Engineer: A lone phenylalanine is the only aromatic residue in this mostly helical site on the ATP synthase epsilon chain of Aquifex aeolicus.

The target is: MIQVEIVSPQGMVYSGEVESVNVPTVEGEVGILENHMYLMTLLKPGLVYFNGDDKNGIAVTYGVLDVTPQKVLILAEEAYEVGKLPPASKLKEEFEEAVKKMATAQTMEELKEWEKEAEKARTLLELVEKYR

The starting nanobody is: EVQLVESGGGLVQPGGSLRLSCAASGFIFYIDTMGWFRQAPGQEREFVALINSRSGSTDYSDSARGRFTISRDNAKNTVYLQMNSLKPEDTGVYFCAATYLGSTRDEEFYFYWGQGTQVTVSS

Folding the sequences together gives this model.
């Protein structure tokens, strides 16, 4: 069993022991099993799920994955149980605004910031569609 | 803004064929999936077929599978629905739709829609 904690600025979203956890990262989806070595990497928006059950889990946005022999720590800017995702209408508005801002971006930094917002909104909206 | 324009509808006898076209224009860079839905008089709109822009993968309703073929011409930003072996039950208004989400049959998650083109199959 592995200890997993998911934390956002609002507090602890998940704490439990599981056989495995899958985490969306910039390097792709990472599967973590018992006796895993040290790993630190960045999150991408997506679903954290446990024991191979990708029908349930915790949606996360950007943040950090920190794996030690003692526990898996997920620090997310936003995290939601799949039943508590934001409304589809709100996510649609956020995506469309981000895309509009990308079209008028004046710098590469601005463009990349809005690309991140667009990807976040799109990913959460896909999860809303999946778990409605 | 994304615009979708359908064409190719018309009157055809049972057993005949039609090819529908849907031309996409505007800010289409983020469109991931395009599809066809249809609505018969007095019925709810239903999924017919979809195609994913990047992978080219397709999906069909049970009633369309084996008779209809969806395809895409990336150079023209146009999606086609080849409809063969048409039946009176295929009569309805056919709508082209697009989404920036991954492949889905759920019309709620298609955010751009054409005006529709009438298909009538009768003796």
């Amino acid at each position: 069993m592995i200890q997993v904690e998911i934390v956002s600025p609002q507090g602890m979203v998940y704490s439990g022991e599981v056989e495995s956890v899958n985490v969306p990262t910039v390097e792709g989806e990472v599967g973590i099993l018992e006796n895993h070595m040290y790993l630190m990497t960045l999150l991408k928006p997506g679903l954290v799920y446990f024991n191979g059950d990708d029908k349930n889990g915790i949606a996360v946005t950007y943040g950090v994955l920190d794996v030690t022999p003692q526990k898996v720590l997920i620090l997310a800017e936003e995290a939601y149980e799949v039943g508590k995702l934001p409304p589809a209408s709100k996510l649609k508005e956020e995506f469309e605004e981000a895309v509009k801002k990308m079209a008028t971006a004046q710098t590469m930094e601005e463009l990349k910031e809005w690309e991140k917002e667009a990807e976040k909104a799109r990913t959460l909206l896909e999860l809303v569609e999946k778990y409605r | 803004e994304v615009q979708l324009v359908e064409s190719g509808g018309g009157l055809v006898q049972p057993g005949g064929s039609l090819r529908l076209s849907c031309a996409a224009s505007g800010f289409i860079f983020y469109i991931d999936t395009m599809g066809w839905f249809r609505q018969a008089p007095g019925q709810e709109r239903e999924f017919v077929a979809l195609i994913n822009s990047r992978s080219g993968s397709t999906d069909y309703s049970d009633s369309a599978r084996g008779r209809f073929t969806i395809s895409r011409d990336n150079a023209k930003n146009t999606v086609y629905l080849q409809m063969n072996s048409l039946k009176p039950e295929d009569t309805g208004v056919y709508f082209c739709a697009a989404t920036y989400l991954g492949s889905t049959r759920d019309e709620e998650f298609y955010f751009y829609w054409g005006q529709g083109t009438q298909v009538t199959v009768s003796s």

Analyst: Every structure and binding effect here comes from prediction, not laboratory measurement. Numbering runs sequentially along each chain, not by an antibody scheme. Mutations are always in the binder, and the residues they touch are the target's.

Engineer: In CDR3, Leu101 rests against target Leu125 and Glu126. What is the net effect of leucine 101 to arginine?

Analyst: A large predicted loss, with no reliable pose. A long, charged side chain probably suits Leu125 poorly.

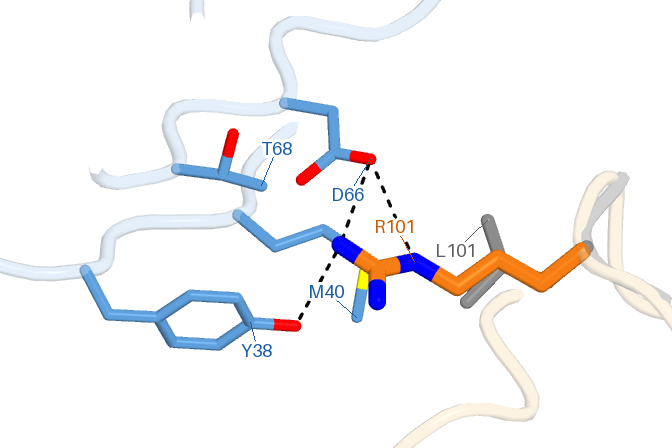
Leucine 101 to arginine, with the old binder laid onto the new pose: old side chain gray, new orange, and target Tyr38, Met40, Asp66 and Thr68 blue. Dashes in these pictures mark polar contacts in a single prediction; the text counts only contacts that most of the models share.

Engineer: Asp106 forms a salt bridge with target Arg132, and Phe111 touches Lys92 and Leu125. Does aspartate 106 to tyrosine, with phenylalanine 111 to tyrosine, strengthen binding?

Analyst: No, predicted binding weakens and the placement becomes uncertain. Losing the salt bridge could explain it, but neither mutation is tested alone.

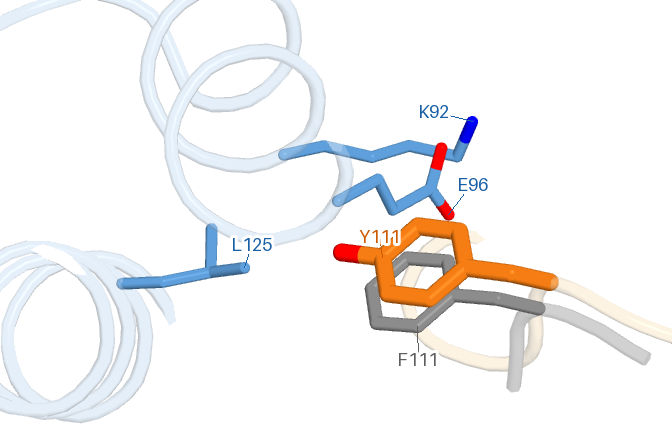
Phenylalanine 111 to tyrosine, beside target Lys92, Glu96 and Leu125.

Engineer: Asp32 has no steady contact, while Leu101 touches Leu125 and Glu126. Would aspartate 32 to tryptophan, with leucine 101 to histidine, tighten the grip?

Analyst: No, the modelled grip is far weaker, without a dependable pose. That fits a need for leucine at 101, though the tryptophan may share the blame.

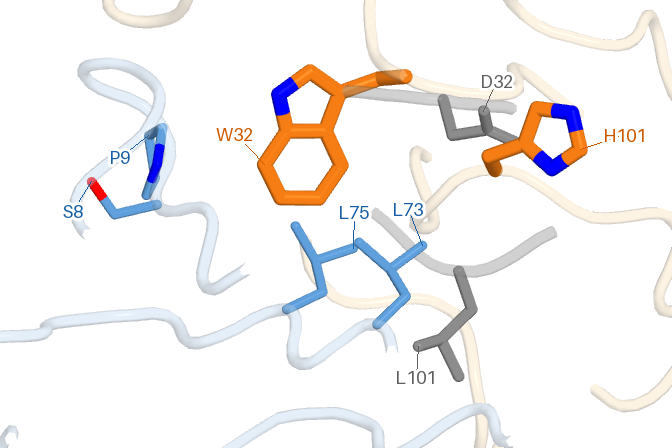
Leucine 101 to histidine and aspartate 32 to tryptophan, overlaid on the new pose by target Ser8, Pro9, Leu73 and Leu75.

Engineer: Phe109 lies against target Leu125, Glu129 and Arg132. Which way does binding move with phenylalanine 109 to asparagine?

Analyst: Sharply downward in the prediction, and no clear pose emerges. A small amide probably cannot cover the leucine and the charged residues' carbon stems as the ring does.

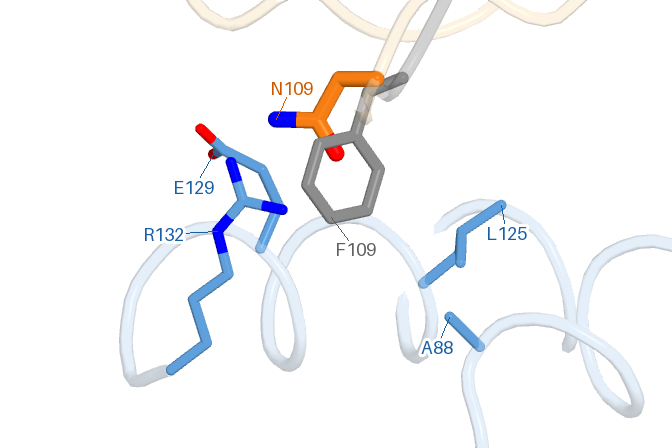
Phenylalanine 109 to asparagine, among target Ala88, Leu125, Glu129 and Arg132.

Engineer: In CDR1, Tyr30 touches target Phe95 and Val99. What is the net effect of tyrosine 30 to leucine?

Analyst: A predicted gain, so this replaces the start as the best design so far. Leu30 meets Val99 and Met102. Binder Glu108 and Tyr110 gain backbone hydrogen bonds to target Lys92, although binder Tyr100 and Leu101 each give up some packing. The smaller side chain may let the loops settle differently.

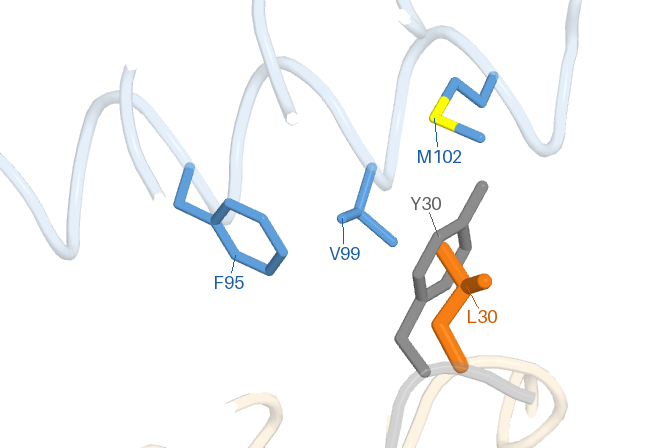
Tyrosine 30 to leucine, near target Phe95, Val99 and Met102.

Engineer: Phe27 sits on target Val99 and Ala103. Does phenylalanine 27 to tyrosine strengthen binding?

Analyst: No, computed binding stays about the same, and phenylalanine stays. Tyrosine keeps both contacts, so its hydroxyl seems to add little.

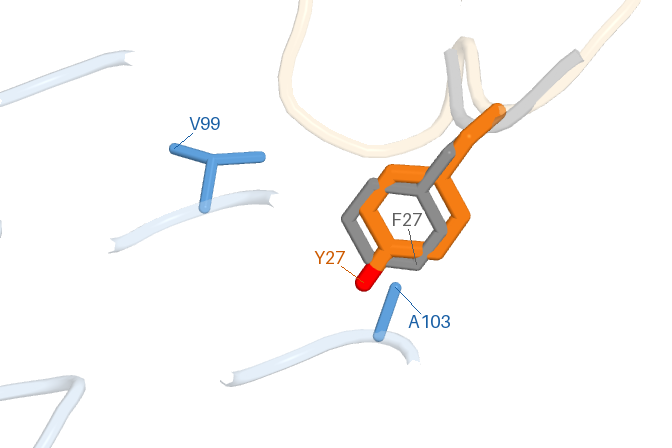
Phenylalanine 27 to tyrosine, beside target Val99 and Ala103.

Engineer: Thr33 has no lasting target contact. Would threonine 33 to proline improve the grip?

Analyst: No, the predicted grip weakens greatly, leaving no trustworthy pose. Proline restricts the backbone and removes its amide hydrogen, which may distort the base of CDR1.

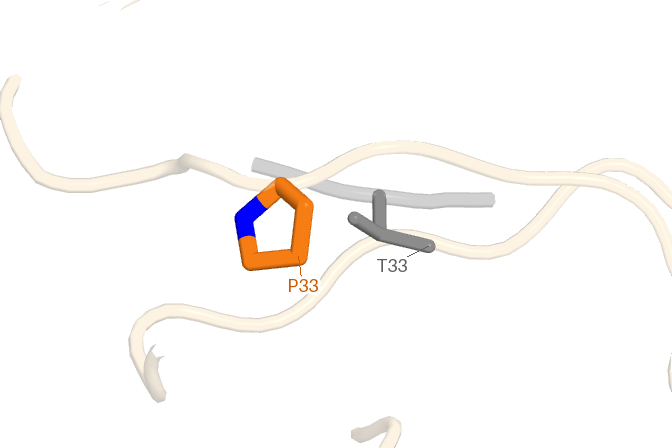
Threonine 33 to proline, with no target residue close enough to draw.

Engineer: Leu30 touches target Val99 and Met102. Which direction does binding take with leucine 30 to phenylalanine?

Analyst: Steeply downward, as modelled. The ring keeps both partners, but binder Phe27 loses target Ala103, despite contacts gained elsewhere. Aromatic bulk at 30 may crowd the loop.

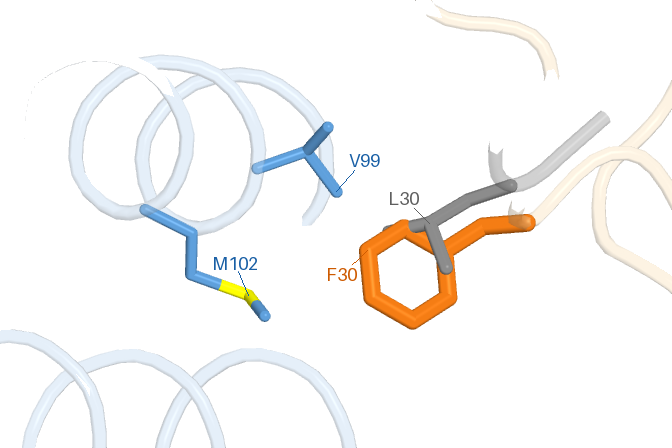
Leucine 30 to phenylalanine, beside target Val99 and Met102.

Engineer: Tyr100 leans on target Phe95 and Val99. What is the net effect of tyrosine 100 to glutamate?

Analyst: A large computed loss, with the binder's position unresolved. Swapping a ring for a charge beside this nonpolar patch is probably costly.

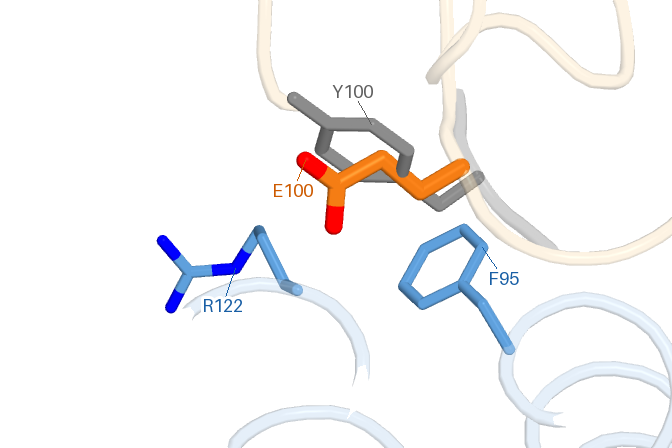
Tyrosine 100 to glutamate, overlaid on the new pose by target Phe95 and Arg122.

Engineer: Phe109 now covers target Leu125, Val128, Glu129 and Arg132. Does phenylalanine 109 to histidine strengthen binding?

Analyst: No, predicted binding gets far weaker, with no settled pose. Together with the asparagine result, this suggests the position needs hydrophobic bulk that a polar ring cannot supply.

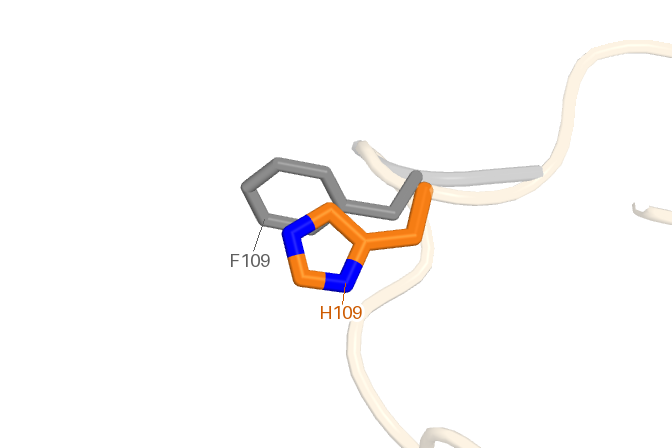
Phenylalanine 109 to histidine, overlaid on the new pose with no target residue close enough to draw.

Engineer: Phe29 has no steady partner, and Thr104 hydrogen-bonds to target Glu129. Would phenylalanine 29 to proline, with threonine 104 to serine, tighten the grip?

Analyst: No, the modelled grip weakens. Serine keeps the hydrogen bond and proline finds no partner, while binder Phe27 loses Ala103 and Leu30 loses Val99. Proline may reshape CDR1, but the two effects cannot be separated.

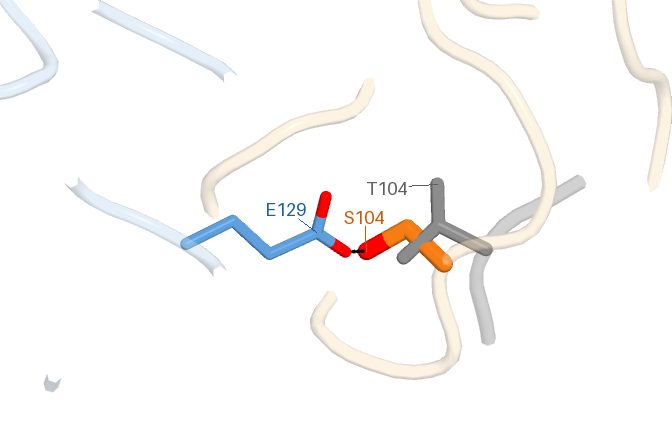
Threonine 104 to serine, beside target Glu129.

Engineer: At that same Glu129 contact, which way does binding move with threonine 104 to asparagine?

Analyst: Far downward, by prediction. The hydrogen bond survives, but binder Phe109 loses Arg132 and Phe111 loses Leu125. Threonine's branched shape may help position CDR3.

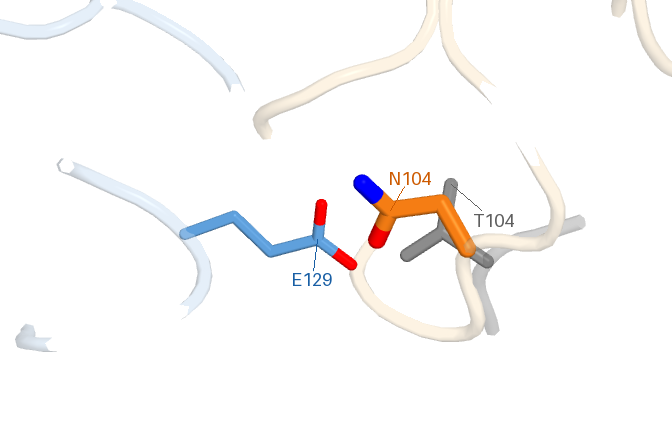
Threonine 104 to asparagine, beside target Glu129.

Engineer: Neither Ser57, in CDR2, nor Gly102 currently holds a steady contact. What is the net effect of serine 57 to arginine with glycine 102 to serine?

Analyst: A predicted gain, and both join the best design so far. Arg57 has no steady partner and Ser102 only grazes Glu126. However, binder Leu101 gains packing against Glu126 and Glu129, and Thr104 against Glu129. Serine might steady the loop, though either mutation could be responsible.

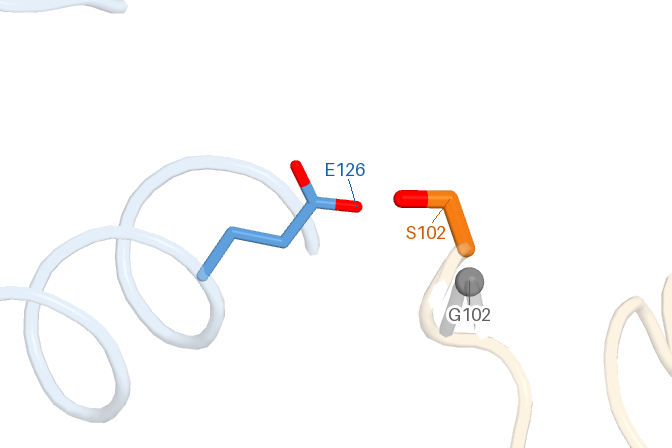
Glycine 102 to serine, near target Glu126.

Engineer: Leu30 now touches only target Val99. Does leucine 30 to serine strengthen binding?

Analyst: Yes, slightly in the prediction, so it carries forward. Ser30 makes no steady contact, but neighbouring Phe29 now reaches target Val99 and Met102. A small residue at 30 seems to make room for that ring.

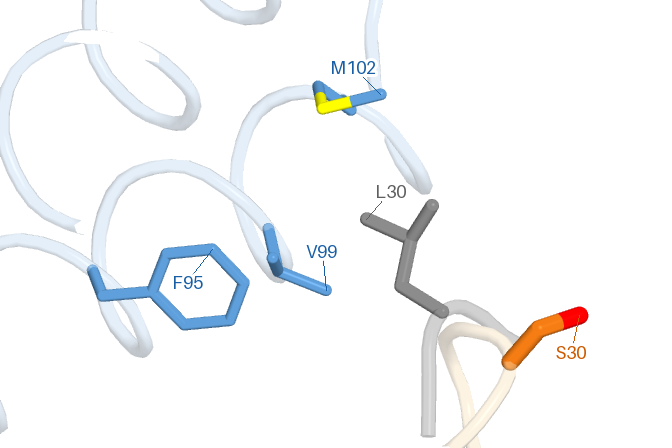
Leucine 30 to serine, near target Phe95, Val99 and Met102.

Engineer: Ser102 now has a backbone hydrogen bond with target Glu126. Would serine 102 to arginine strengthen the grip?

Analyst: No, the computed grip is much weaker. Arginine forms salt bridges with Glu119 and Glu126 but approaches the target's like-charged Arg122. The pose shifts, and binder Ile28 and Phe29 lose packing around target Val99, which probably outweighs the new bridges.

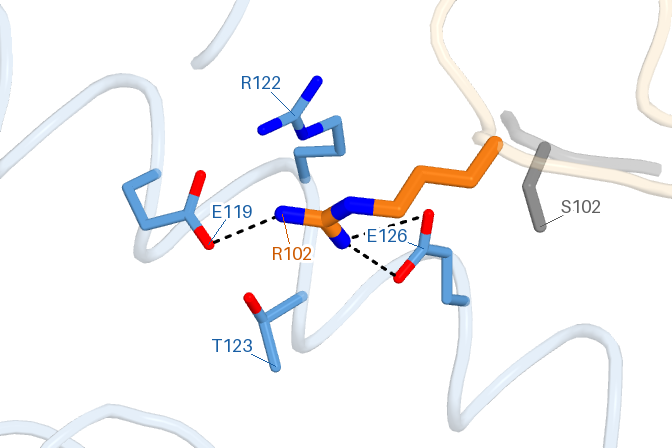
Serine 102 to arginine, among target Glu119, Arg122, Thr123 and Glu126.

Engineer: Ser102 bonds to target Glu126, and Asp106 pairs with Arg132. Where does binding go with serine 102 to histidine and aspartate 106 to histidine?

Analyst: Sharply downward, as predicted. Both histidines hydrogen-bond to those partners, but the salt bridge disappears, as does binder Glu108's backbone bond to Lys92. Bulk at 102, lost charge at 106, or both could be responsible.

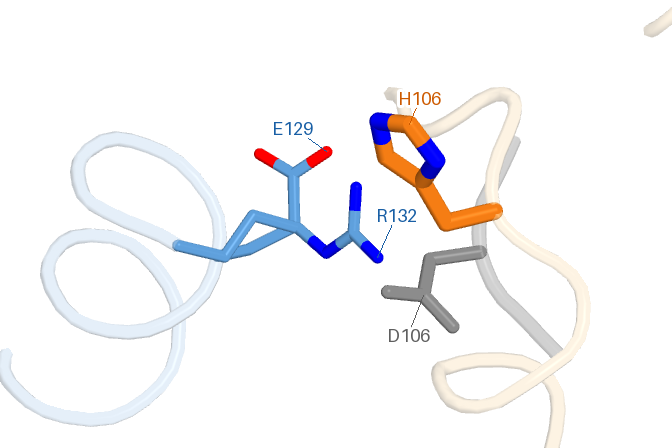
Aspartate 106 to histidine, beside target Glu129 and Arg132.

Engineer: Ser55 has no regular target contact. What is the net effect of serine 55 to aspartate?

Analyst: A slight predicted gain, making this the best design so far. Asp55 also lacks a steady partner, so the contacts do not explain it.

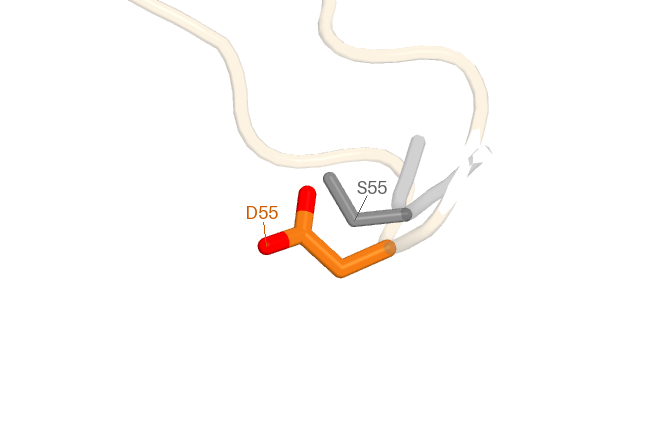
Serine 55 to aspartate, with no target residue close enough to draw.

Engineer: Phe29 covers target Phe95, Val99 and Met102, while Tyr100 touches Phe95 and Arg122. Does phenylalanine 29 to serine, with tyrosine 100 to arginine, strengthen binding?

Analyst: No, predicted binding is far weaker, with no convincing pose. Removing both rings probably uncovers Phe95, and arginine may repel Arg122, but their shares are unknown.

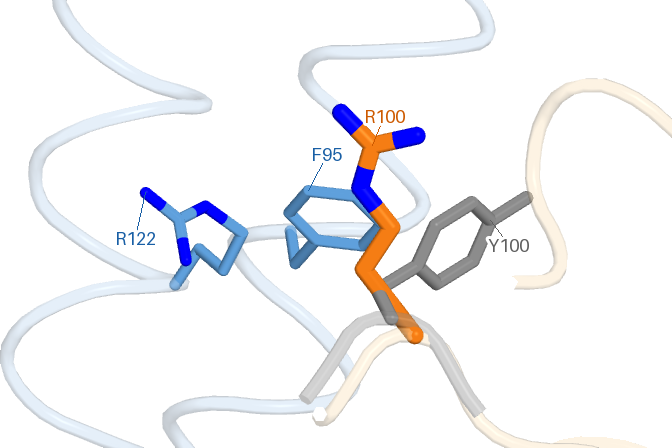
Tyrosine 100 to arginine, beside target Phe95 and Arg122.

Engineer: Which design is best overall?

Analyst: The one carrying tyrosine 30 to serine, serine 55 to aspartate, serine 57 to arginine and glycine 102 to serine. It is predicted to bind far better than the start, with moderate confidence in its interface.

Its sequence is: EVQLVESGGGLVQPGGSLRLSCAASGFIFSIDTMGWFRQAPGQEREFVALINSRDGRTDYSDSARGRFTISRDNAKNTVYLQMNSLKPEDTGVYFCAATYLSSTRDEEFYFYWGQGTQVTVSS

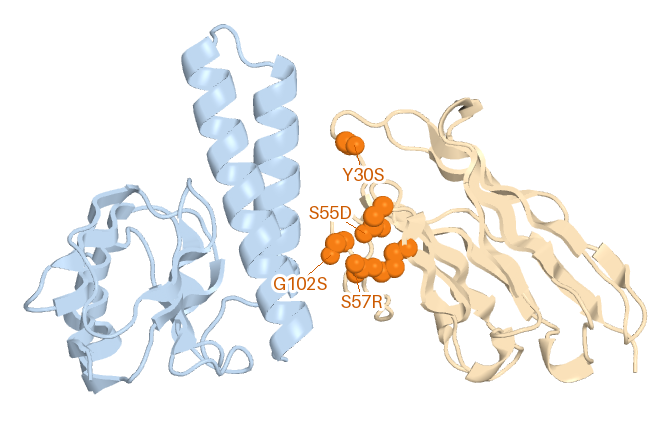
The whole final complex, target pale blue and binder pale orange, with side chains that differ from the start as orange spheres.

Engineer: What does this target want from a binder?

Analyst: The predictions favor hydrophobic cover over two helical patches. Binder Ile28, Phe29 and Tyr100 cover the patch formed by target Phe95, Val99, Met102 and Ala103. Binder Leu101 and Phe109 flank target Leu125, and binder Phe111 spans both patches.

Around that core, they favor threonine at binder 104 for target Glu129, aspartate at 106 for Arg132, and backbone hydrogen bonds from 108 and 110 to Lys92. Binder positions 30 and 102 fare best with a small serine.

They disfavor charged replacements at 100 or 101, polar ones at 109, proline at 33, and bulk at 30 or 102, even where it brings new salt bridges.